Biochemist: The target is a putative pterin-4-alpha-carbinolamine dehydratase from Neisseriaceae, and the binder is an antibody Fv.

Target sequence: MKLTELECRAGAPRLGAVELDDLLDALPEWALDGDAITREYRFADYYRTIAFVNALAWIAHQADHHPDLSVHYNRVVVRFGTHDAGGVTLNDLICAARCDALLEHAA

Starting design: VH: EVQLVESGGGVVQPGRSLRLSCAASGFFFFVPDMHWVRQAPGKGPEWVAVIGDDGDEKHSADSVKGRFTISRDNSFNTLYLQMNSLGPEDTAVYYCARFRQKKQKKPGRELNNFWGQGTLVTVSS VL: QSVLTQPPSVSGAPGQRVTISCTGSSSNFEGDDSLHWYQQLPGRAPKLLIFDANKRPSGVPDRFSGSKSGTSASLAITGLQTEDEAYYYCQSPDDDGLTVVFGGGTKVTVL

Computed backbone of the complex, before any changes:
Amino acid sequence: MKLTELECRAGAPRLGAVELDDLLDALPEWALDGDAITREYRFADYYRTIAFVNALAWIAHQADHHPDLSVHYNRVVVRFGTHDAGGVTLNDLICAARCDALLEHAA
Amino acid sequence: EVQLVESGGGVVQPGRSLRLSCAASGFFFFVPDMHWVRQAPGKGPEWVAVIGDDGDEKHSADSVKGRFTISRDNSFNTLYLQMNSLGPEDTAVYYCARFRQKKQKKPGRELNNFWGQGTLVTVSS
Amino acid sequence: QSVLTQPPSVSGAPGQRVTISCTGSSSNFEGDDSLHWYQQLPGRAPKLLIFDANKRPSGVPDRFSGSKSGTSASLAITGLQTEDEAYYYCQSPDDDGLTVVFGGGTKVTVL
């Protein structure tokens, strides 16, 4: 079962500890940071960094679920959380997985 | 909180069949492999069967192979054990369980091993 | 199918230390920390006591500890209390990595 195959849903509840732990095991580069999950992506230059951000923006738009971003010339920090739920929901993990999938171009 | 609740146990005559169910809550049931474990009176636990997260990969102990079939319904968060050709040696408390998976993962967390309360199966004439 | 061997019983007075051994094959104890210990109180299901050989779940007192070396593992209970009287089981993966195997259990008696 892959997270990228799941559908985001409005009103998803905050995940319990076991639920979150099970799903985070599938996202080794993501870390829990308070009530959100974060990952830093690194690139060779600003063009590739912004290209990734644009691809990510489309994922977020289609999911109607959006991260906070810190964009630099060769890296972007992506933070997913669900403010209305007070923490991490399934939607956060689905979107995180879809962002990671953007890197599969090299394979 | 994780809950695993077994049902369907009872007293049956040798040669008969019985179907056990396990209702799961408190976790995404589709994520872990699920197991049946039994414990005969006065003995330690004995692993019985495992089913993979999507229901395709199944394995069972030699002692029950060909007689017991494990299955799962991920839309109803339910694990099953179909037990055919029961004999006195199958008398035990049957537990539904999830165990720590052996795959790569983040540094260990305690939240991987859970057992149900068990359901008693007694096979007697 | 591999086998995990435990002594059938150990005993100690309140406040004392007892140890329980679990001996298996190199495949049971090799690689990742997959060895677990359970406590089973009478009439109850087994409860996770130690995971990955030496880690305690939240809520388990620090008087319970585990270790692993070679083809053997040990559970230690220090400051033994009357409520520690129970059966204790070790568990590891089987050789194929798909299934699990349990020890036969050790009864701890508090004198």
């Amino acid at each position: 079962m892959k997270l990228t195959e799941l559908e985001c849903r409005a009103g998803a509840p905050r995940l319990g500890a076991v639920e979150l732990d099970d799903l985070l095991d599938a996202l080794p580069e993501w870390a829990l940071d308070g009530d959100a999950i974060t990952r830093e992506y690194r690139f060779a230059d600003y063009y590739r960094t912004i290209a990734f951000v644009n691809a990510l923006a489309w994922i977020a738009h289609q999911a109607d679920h959006h991260p906070d971003l810190s964009v630099h010339y060769n890296r972007v920090v992506v933070r997913f959380g669900t403010h209305d739920a007070g923490g991490v929901t399934l939607n956060d993990l689905i979107c995180a997985a879809r962002c990671d999938a953007l890197l599969e171009h090299a394979a | 909180e994780v809950q695993l609740v077994e049902s369907g146990g009872g007293v049956v005559q040798p040669g008969r069949s019985l179907r056990l169910s396990c209702a799961a809550s408190g976790f995404f049931f589709f994520v872990p492999d699920m197991h049946w474990v039994r414990q005969a009176p006065g003995k330690g636990p004995e692993w019985v069967a495992v089913i993979g997260d999507d229901g395709d990969e199944k394995h069972s102990a030699d002692s029950v192979k060909g007689r017991f079939t494990i299955s799962r319904d991920n839309s109803f968060n339910t694990l099953y054990l179909q037990m055919n050709s029961l004999g006195p040696e199958d008398t035990a408390v049957y537990y539904c369980a999830r165990f720590r998976q052996k795959k790569q993962k983040k540094p260990g967390r305690e939240l991987n091993n859970f057992w149900g309360q068990g359901t008693l199966v007694t096979v007697s004439s | 199918q591999s086998v995990l061997t435990q002594p059938p019983s150990v005993s100690g007075a309140p406040g004392q230390r007892v140890t329980i051994s679990c001996t298996g094959s190199s495949s049971n104890f090799e690689g990742d920390d997959s060895l677990h210990w359970y406590q089973q109180l009478p009439g109850r299901a087994p409860k996770l006591l130690i995971f990955d050989a030496n880690k305690r779940p939240s809520g388990v007192p620090d008087r319970f500890s585990g270790s692993k070396s070679g083809t053997s593992a040990s559970l230690a209970i220090t400051g033994l209390q009357t409520e520690d009287e129970a059966y204790y089981y070790c568990q590891s993966p089987d050789d194929d990595g798909l299934t699990v195997v349990f020890g036969g259990g050790t009864k701890v008696t508090v004198l």

Where does the antibody sit?

Structural biologist: On a largely helical patch that mixes acidic and hydrophobic side chains. All structures and binding effects here are predictions, not measurements. Numbering runs sequentially along each chain, without an antibody scheme.

In CDR-H1, heavy Phe28 rests against target Leu15, Glu19, Leu23 and Leu90. In CDR-H3, heavy Arg98 and Arg109 form salt bridges with target Asp22 and Asp21, respectively. Heavy Val2, Leu111 and Phe114 gather around target Val18.

Biochemist: What does heavy D56S do?

Structural biologist: The predicted effect is neutral. This CDR-H2 position makes no lasting contact with the target as either aspartate or serine, which probably explains why removing the charge matters little. The starting sequence remains our working design, the best so far and the basis for each comparison.

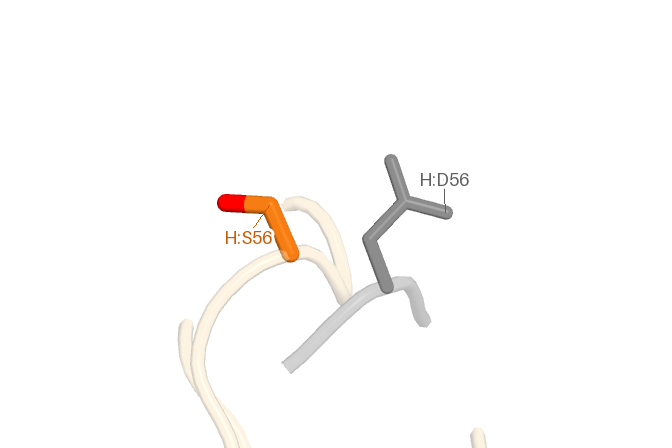
Heavy D56S, with the old side chain in gray and the new in orange; target residues, otherwise blue, are too distant to appear. Only one of the repeated predictions is pictured each time, with dashes for its possible hydrogen bonds; some don't hold up in repeat predictions, and the text doesn't count them.

Biochemist: And T99G in the light chain?

Structural biologist: Expected affinity is about the same, so the working design keeps threonine. Neither residue engages the target steadily from this spot in CDR-L3, so deleting the side chain takes nothing evident from the interface.

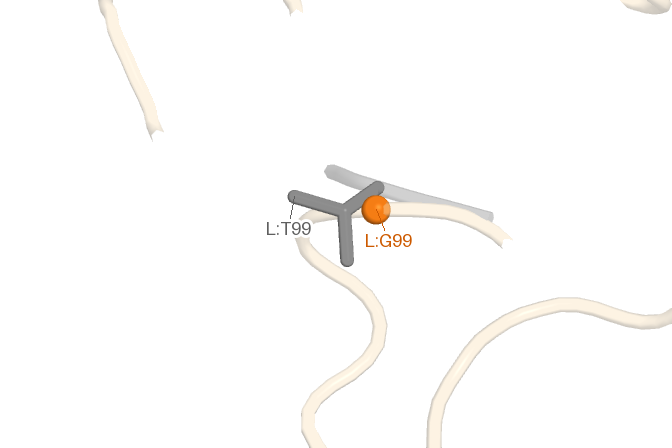
Light T99G, with no target residue near enough to draw.

Biochemist: How does heavy V31A fare?

Structural biologist: It is expected to reduce affinity, and valine stays. Both side chains touch target Asp22 from CDR-H1, but alanine is smaller and presumably fills the space less well.

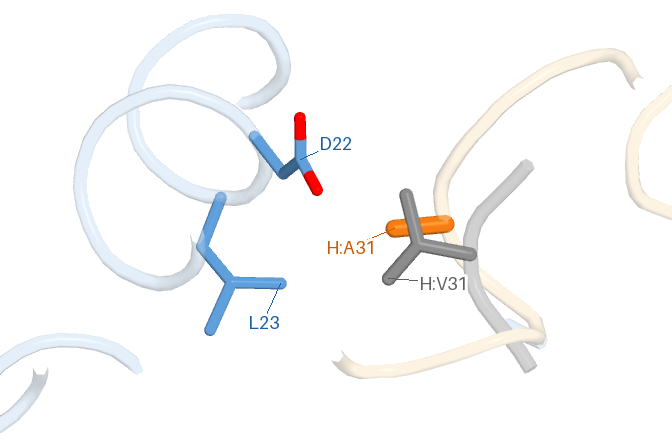
Heavy V31A beside target Asp22 and Leu23.

Biochemist: What about heavy G26F?

Structural biologist: The predicted effect is strongly negative, so it is dropped. Heavy Gly26, in CDR-H1, only grazes target Val18 and Glu19. The phenylalanine variant cannot be placed reliably on the target, leaving no new contacts to interpret. The loop may need glycine's small size or its unusual backbone freedom.

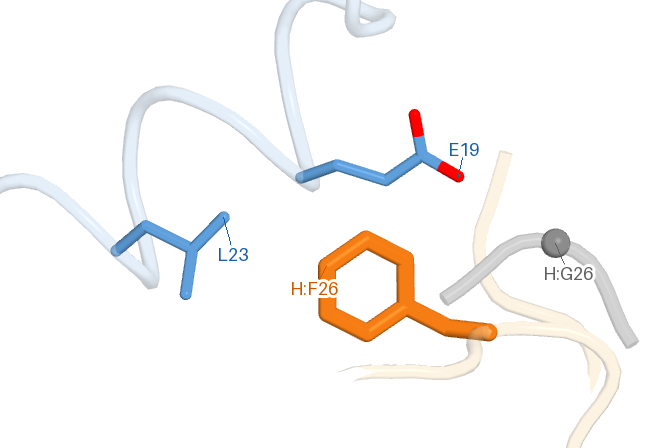
Heavy G26F with target Glu19 and Leu23.

Biochemist: What happens with heavy N112H?

Structural biologist: This substitution is expected to enhance affinity, and it enters the working design. The CDR-H3 asparagine only skims target Asp21 and Asp22, whereas histidine lies against target Val18 and Asp21 and hydrogen-bonds to the latter. A ring with polar nitrogens plausibly suits this boundary between hydrophobic and acidic surface. Meanwhile, heavy Lys106 trades contact with target Leu24 for Pro28.

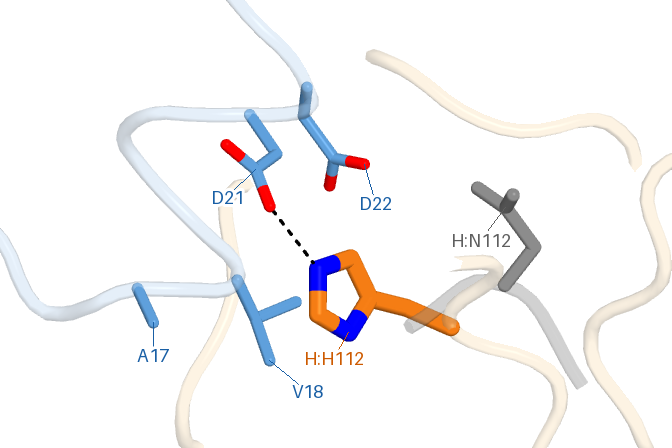
Heavy N112H among target Ala17, Val18, Asp21 and Asp22.

Biochemist: And heavy H112I, at the same position?

Structural biologist: Predicted affinity falls sharply, so histidine is kept. Isoleucine loses the contact with target Val18 and scarcely reaches Asp21, to which its side chain cannot hydrogen-bond. Heavy Gln104 gains contact with target Asp25, evidently without compensating. I infer that histidine's shape and polarity count for more here than hydrophobic bulk.

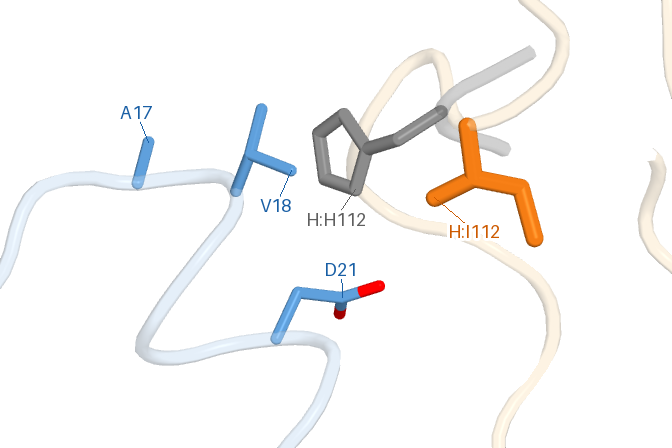
Heavy H112I near target Ala17, Val18 and Asp21.

Biochemist: How does heavy F28V compare?

Structural biologist: It is expected to reduce affinity greatly and is set aside. Phenylalanine spans target Leu15, Glu19, Leu23 and Leu90. Valine keeps Glu19 and Leu23 and adds contact with target Asp22, including a hydrogen bond from its own backbone, but misses Leu15 and Leu90. Elsewhere, heavy Phe30 meets target Met1, and heavy Arg109 hydrogen-bonds to the backbone of target Asp21. Those gains apparently cannot replace a ring reaching across the leucine cluster.

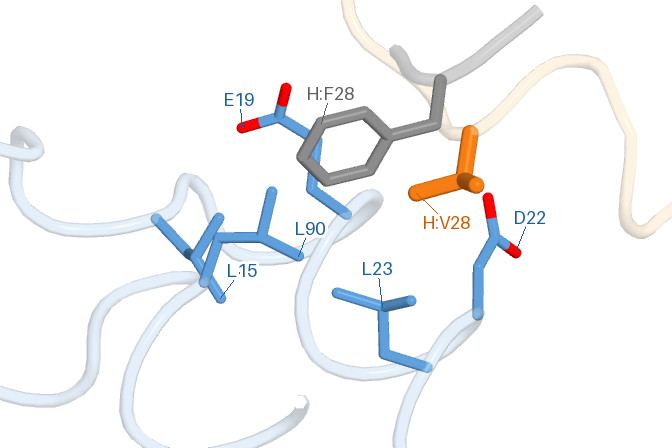
Heavy F28V with target Leu15, Glu19, Asp22, Leu23 and Leu90.

Biochemist: What does heavy F28R give?

Structural biologist: Another strongly negative predicted effect, so phenylalanine stays. Arginine forms a salt bridge with target Glu19 and still touches Leu23, but it too loses Leu15 and Leu90. Covering those leucines seems more valuable than pairing with the neighboring charge.

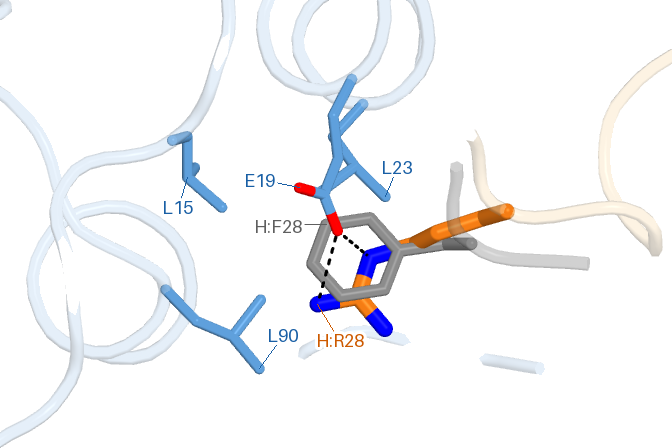
Heavy F28R with target Leu15, Glu19, Leu23 and Leu90.

Biochemist: What of heavy Q104N, in CDR-H3?

Structural biologist: Modelled affinity is essentially unchanged, as is the working design. Glutamine hydrogen-bonds to target Asp25, while the shorter asparagine leans on that residue and bonds to its backbone. This looks like an even exchange between similar amides.

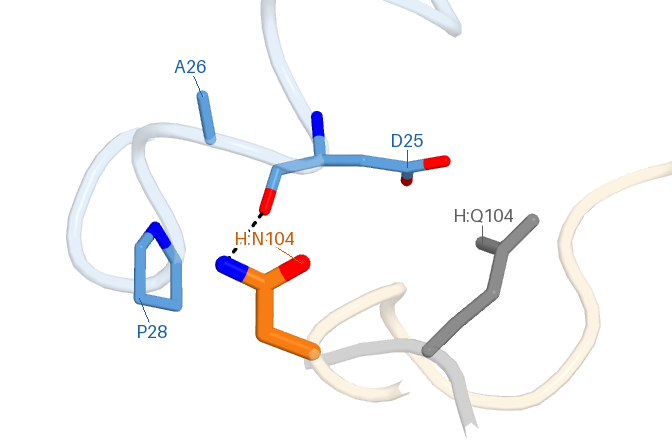
Heavy Q104N beside target Asp25, Ala26 and Pro28.

Biochemist: And heavy F27W, in CDR-H1?

Structural biologist: A large reduction in affinity is predicted, and the variant is not kept. Both rings only brush target Val18, Glu19 and Asp22, so the contacts do not explain it. The larger tryptophan might disturb the loop's shape, but that is conjecture.

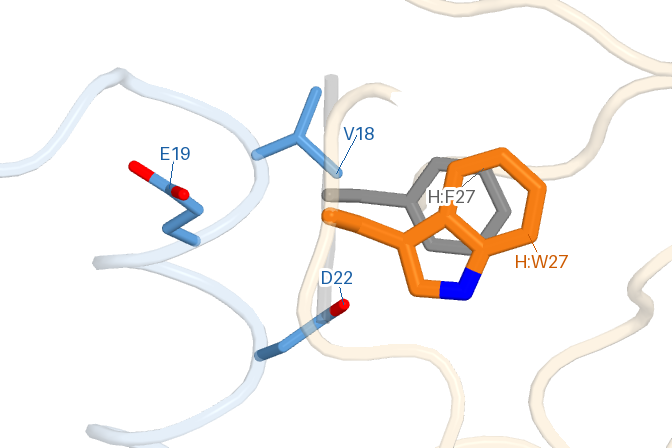
Heavy F27W near target Val18, Glu19 and Asp22.

Biochemist: How does heavy G26L turn out?

Structural biologist: Its predicted effect is strongly negative, so glycine remains. In the working design, glycine makes only glancing contact with target Glu19, and the leucine variant yields no trustworthy binding arrangement. Aromatic and aliphatic replacements both fare badly, consistent with a need for little bulk or a backbone shape that favors glycine.

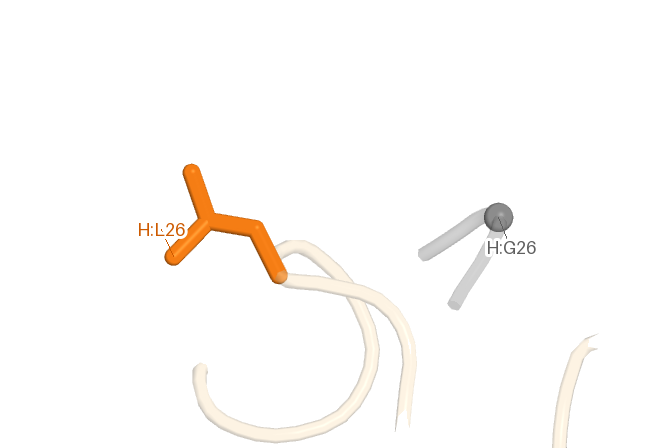
Heavy G26L overlaid on the working design's pose, with no target residue near enough to draw.

Biochemist: What follows from heavy P32I?

Structural biologist: The predicted effect is positive, and the working design now carries it alongside heavy N112H. Proline has no persistent target contact at this CDR-H1 position, whereas isoleucine settles against target Asp22. Heavy Phe30 also gains contact with target Met1, Leu3 and Leu6, although heavy Lys106 leaves target Pro28. Removing proline's backbone constraint may let the loop bring Phe30 onto that hydrophobic patch, so part of the benefit could be indirect.

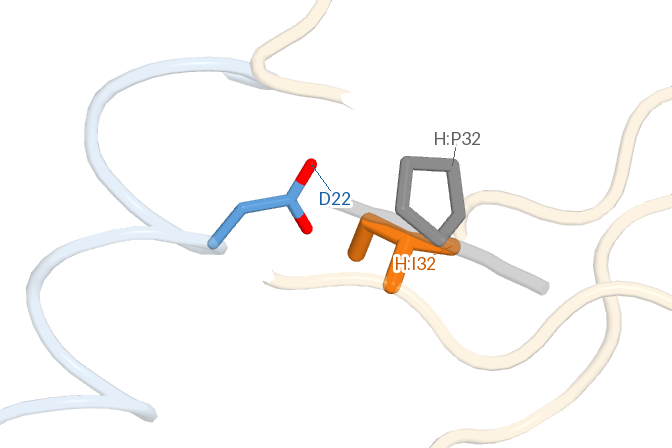
Heavy P32I beside target Asp22.

Biochemist: What does heavy F30Q do?

Structural biologist: It is expected to reduce affinity and is not adopted. Phenylalanine covers target Met1, Lys2, Leu3 and Leu6, while glutamine reaches only Met1. Heavy Phe28 also loses target Leu90, and heavy Val31 shifts from target Asp22 and Ala26 to Met1, though heavy Lys106 gains a hydrogen bond to the backbone of target Trp30. A polar amide seems a poor substitute for a ring on this mostly nonpolar patch.

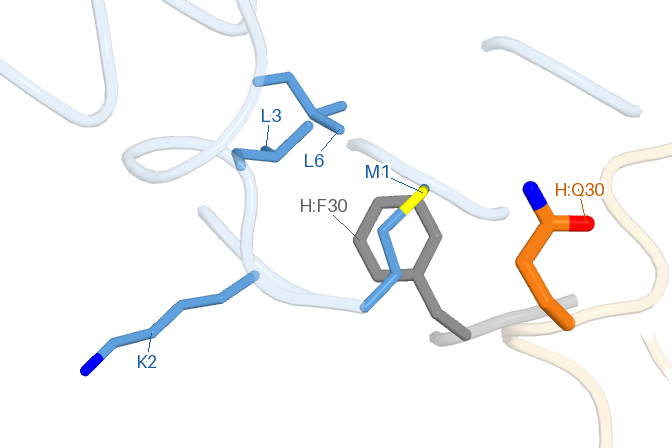
Heavy F30Q with target Met1, Lys2, Leu3 and Leu6.

Biochemist: And heavy R98K?

Structural biologist: The predicted effect is negative, so arginine stays. Both residues form a salt bridge with target Asp22, suggesting that charge alone is not enough. With lysine, heavy Val31 loses target Ala26 and heavy Lys105 loses its hydrogen bond to the backbone of target Pro28, while heavy Lys106 gains one to the backbone of target Trp30. Arginine's broad, flat guanidinium group may position the surrounding loops better.

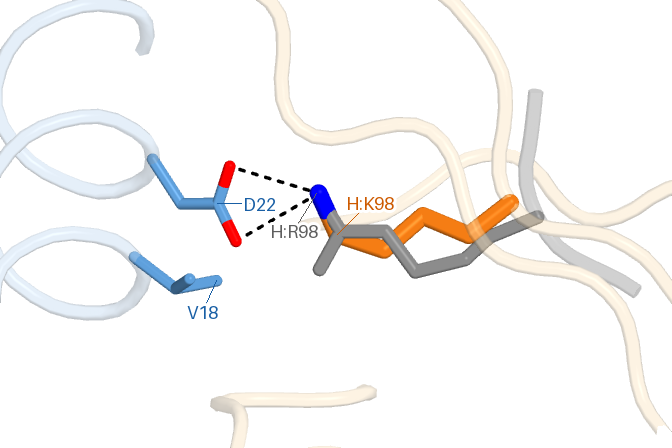
Heavy R98K near target Val18 and Asp22.

Biochemist: What about heavy K103R?

Structural biologist: No appreciable change in affinity is expected, and lysine is retained. Either side chain lies along target Asp25 and Ala26, so this CDR-H3 position appears to accept both long, basic residues.

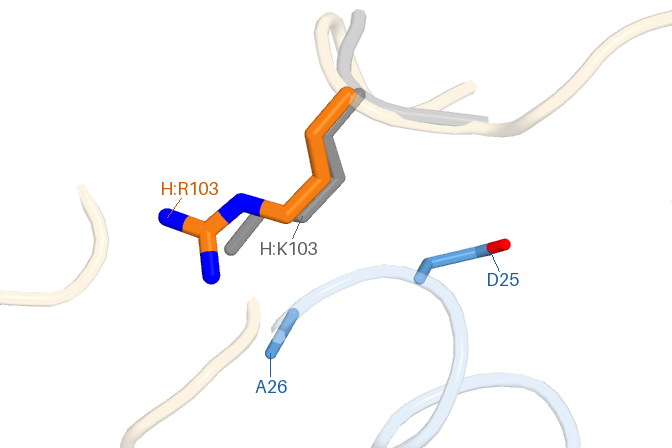
Heavy K103R beside target Asp25 and Ala26.

Biochemist: How does heavy I32H fare?

Structural biologist: It is expected to reduce affinity substantially, so isoleucine stays. Histidine keeps the contact with target Asp22 and adds a hydrogen bond to it, and heavy Lys106 regains target Pro28. However, heavy Phe30 loses target Leu3, and heavy Val31 loses target Asp22 and Leu23. Poorer packing by its neighbors probably outweighs the new bond.

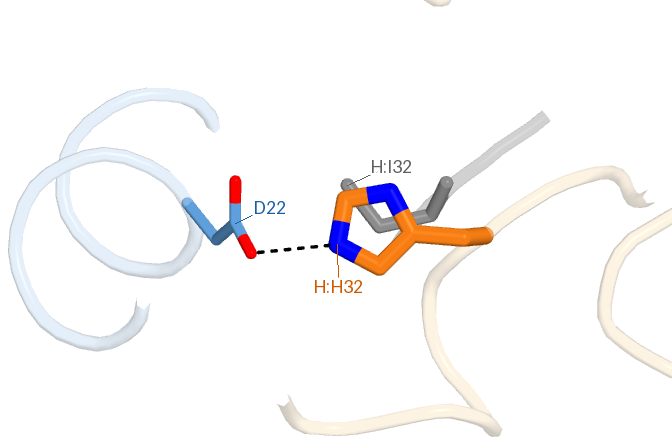
Heavy I32H beside target Asp22.

Biochemist: And heavy F30V?

Structural biologist: The predicted effect is strongly negative, and phenylalanine is kept. Valine touches target Met1 but gives up Lys2, Leu3 and Leu6. Heavy Val31 loses target Asp22 and Ala26, and heavy Lys105 no longer bonds to the backbone of target Pro28. Since both glutamine and valine fall short, the position seems to need reach and a broad surface as well as hydrophobicity.

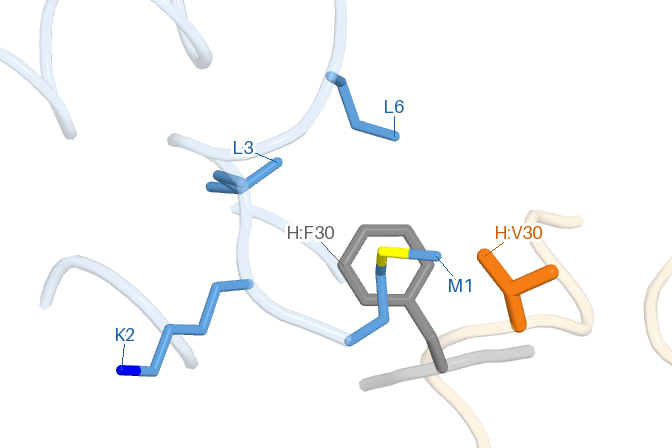
Heavy F30V with target Met1, Lys2, Leu3 and Leu6.

Biochemist: Which design is best overall?

Structural biologist: The one carrying heavy P32I and N112H, with the light chain unchanged. Together they are expected to enhance affinity greatly over the start, and the interface is modelled with confidence.

Final design: VH: EVQLVESGGGVVQPGRSLRLSCAASGFFFFVIDMHWVRQAPGKGPEWVAVIGDDGDEKHSADSVKGRFTISRDNSFNTLYLQMNSLGPEDTAVYYCARFRQKKQKKPGRELHNFWGQGTLVTVSS VL: QSVLTQPPSVSGAPGQRVTISCTGSSSNFEGDDSLHWYQQLPGRAPKLLIFDANKRPSGVPDRFSGSKSGTSASLAITGLQTEDEAYYYCQSPDDDGLTVVFGGGTKVTVL

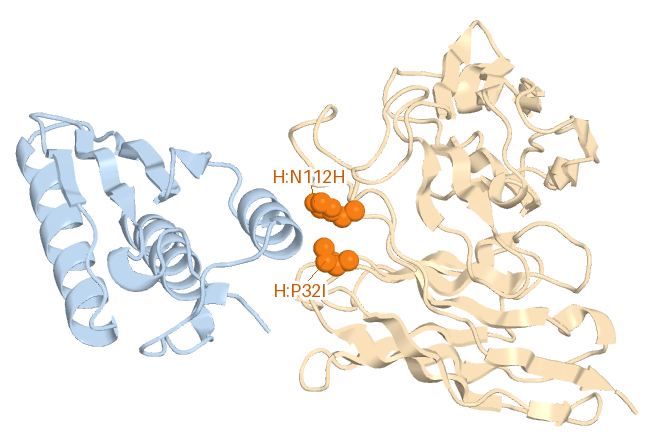
The final complex, with the target in pale blue, the binder in pale orange and the side chains from heavy P32I and N112H as orange spheres.

Biochemist: So what does this target want from a binder?

Structural biologist: The predictions favor an interface carried by CDR-H1 and CDR-H3. The hydrophobic patches call for broad aromatic side chains: heavy Phe28 over target Leu15, Leu23 and Leu90, and heavy Phe30 over the target's N-terminal residues. Beside them, branched nonpolar residues, heavy Val31 and Ile32, are preferred.

Along the acidic helix, the predictions favor arginine at heavy 98 for target Asp22, and histidine at heavy 112 for target Val18 and Asp21. Heavy Arg109 pairs with target Asp21 and Asp25, and heavy Val2 and Phe114 touch target Val18, though no variant tests those positions.

They argue against adding bulk at heavy Gly26, enlarging heavy Phe27 to tryptophan, or shrinking heavy Phe28, Phe30 or Val31. They also disfavor gaining a salt bridge or hydrogen bond at the expense of hydrophobic packing in CDR-H1.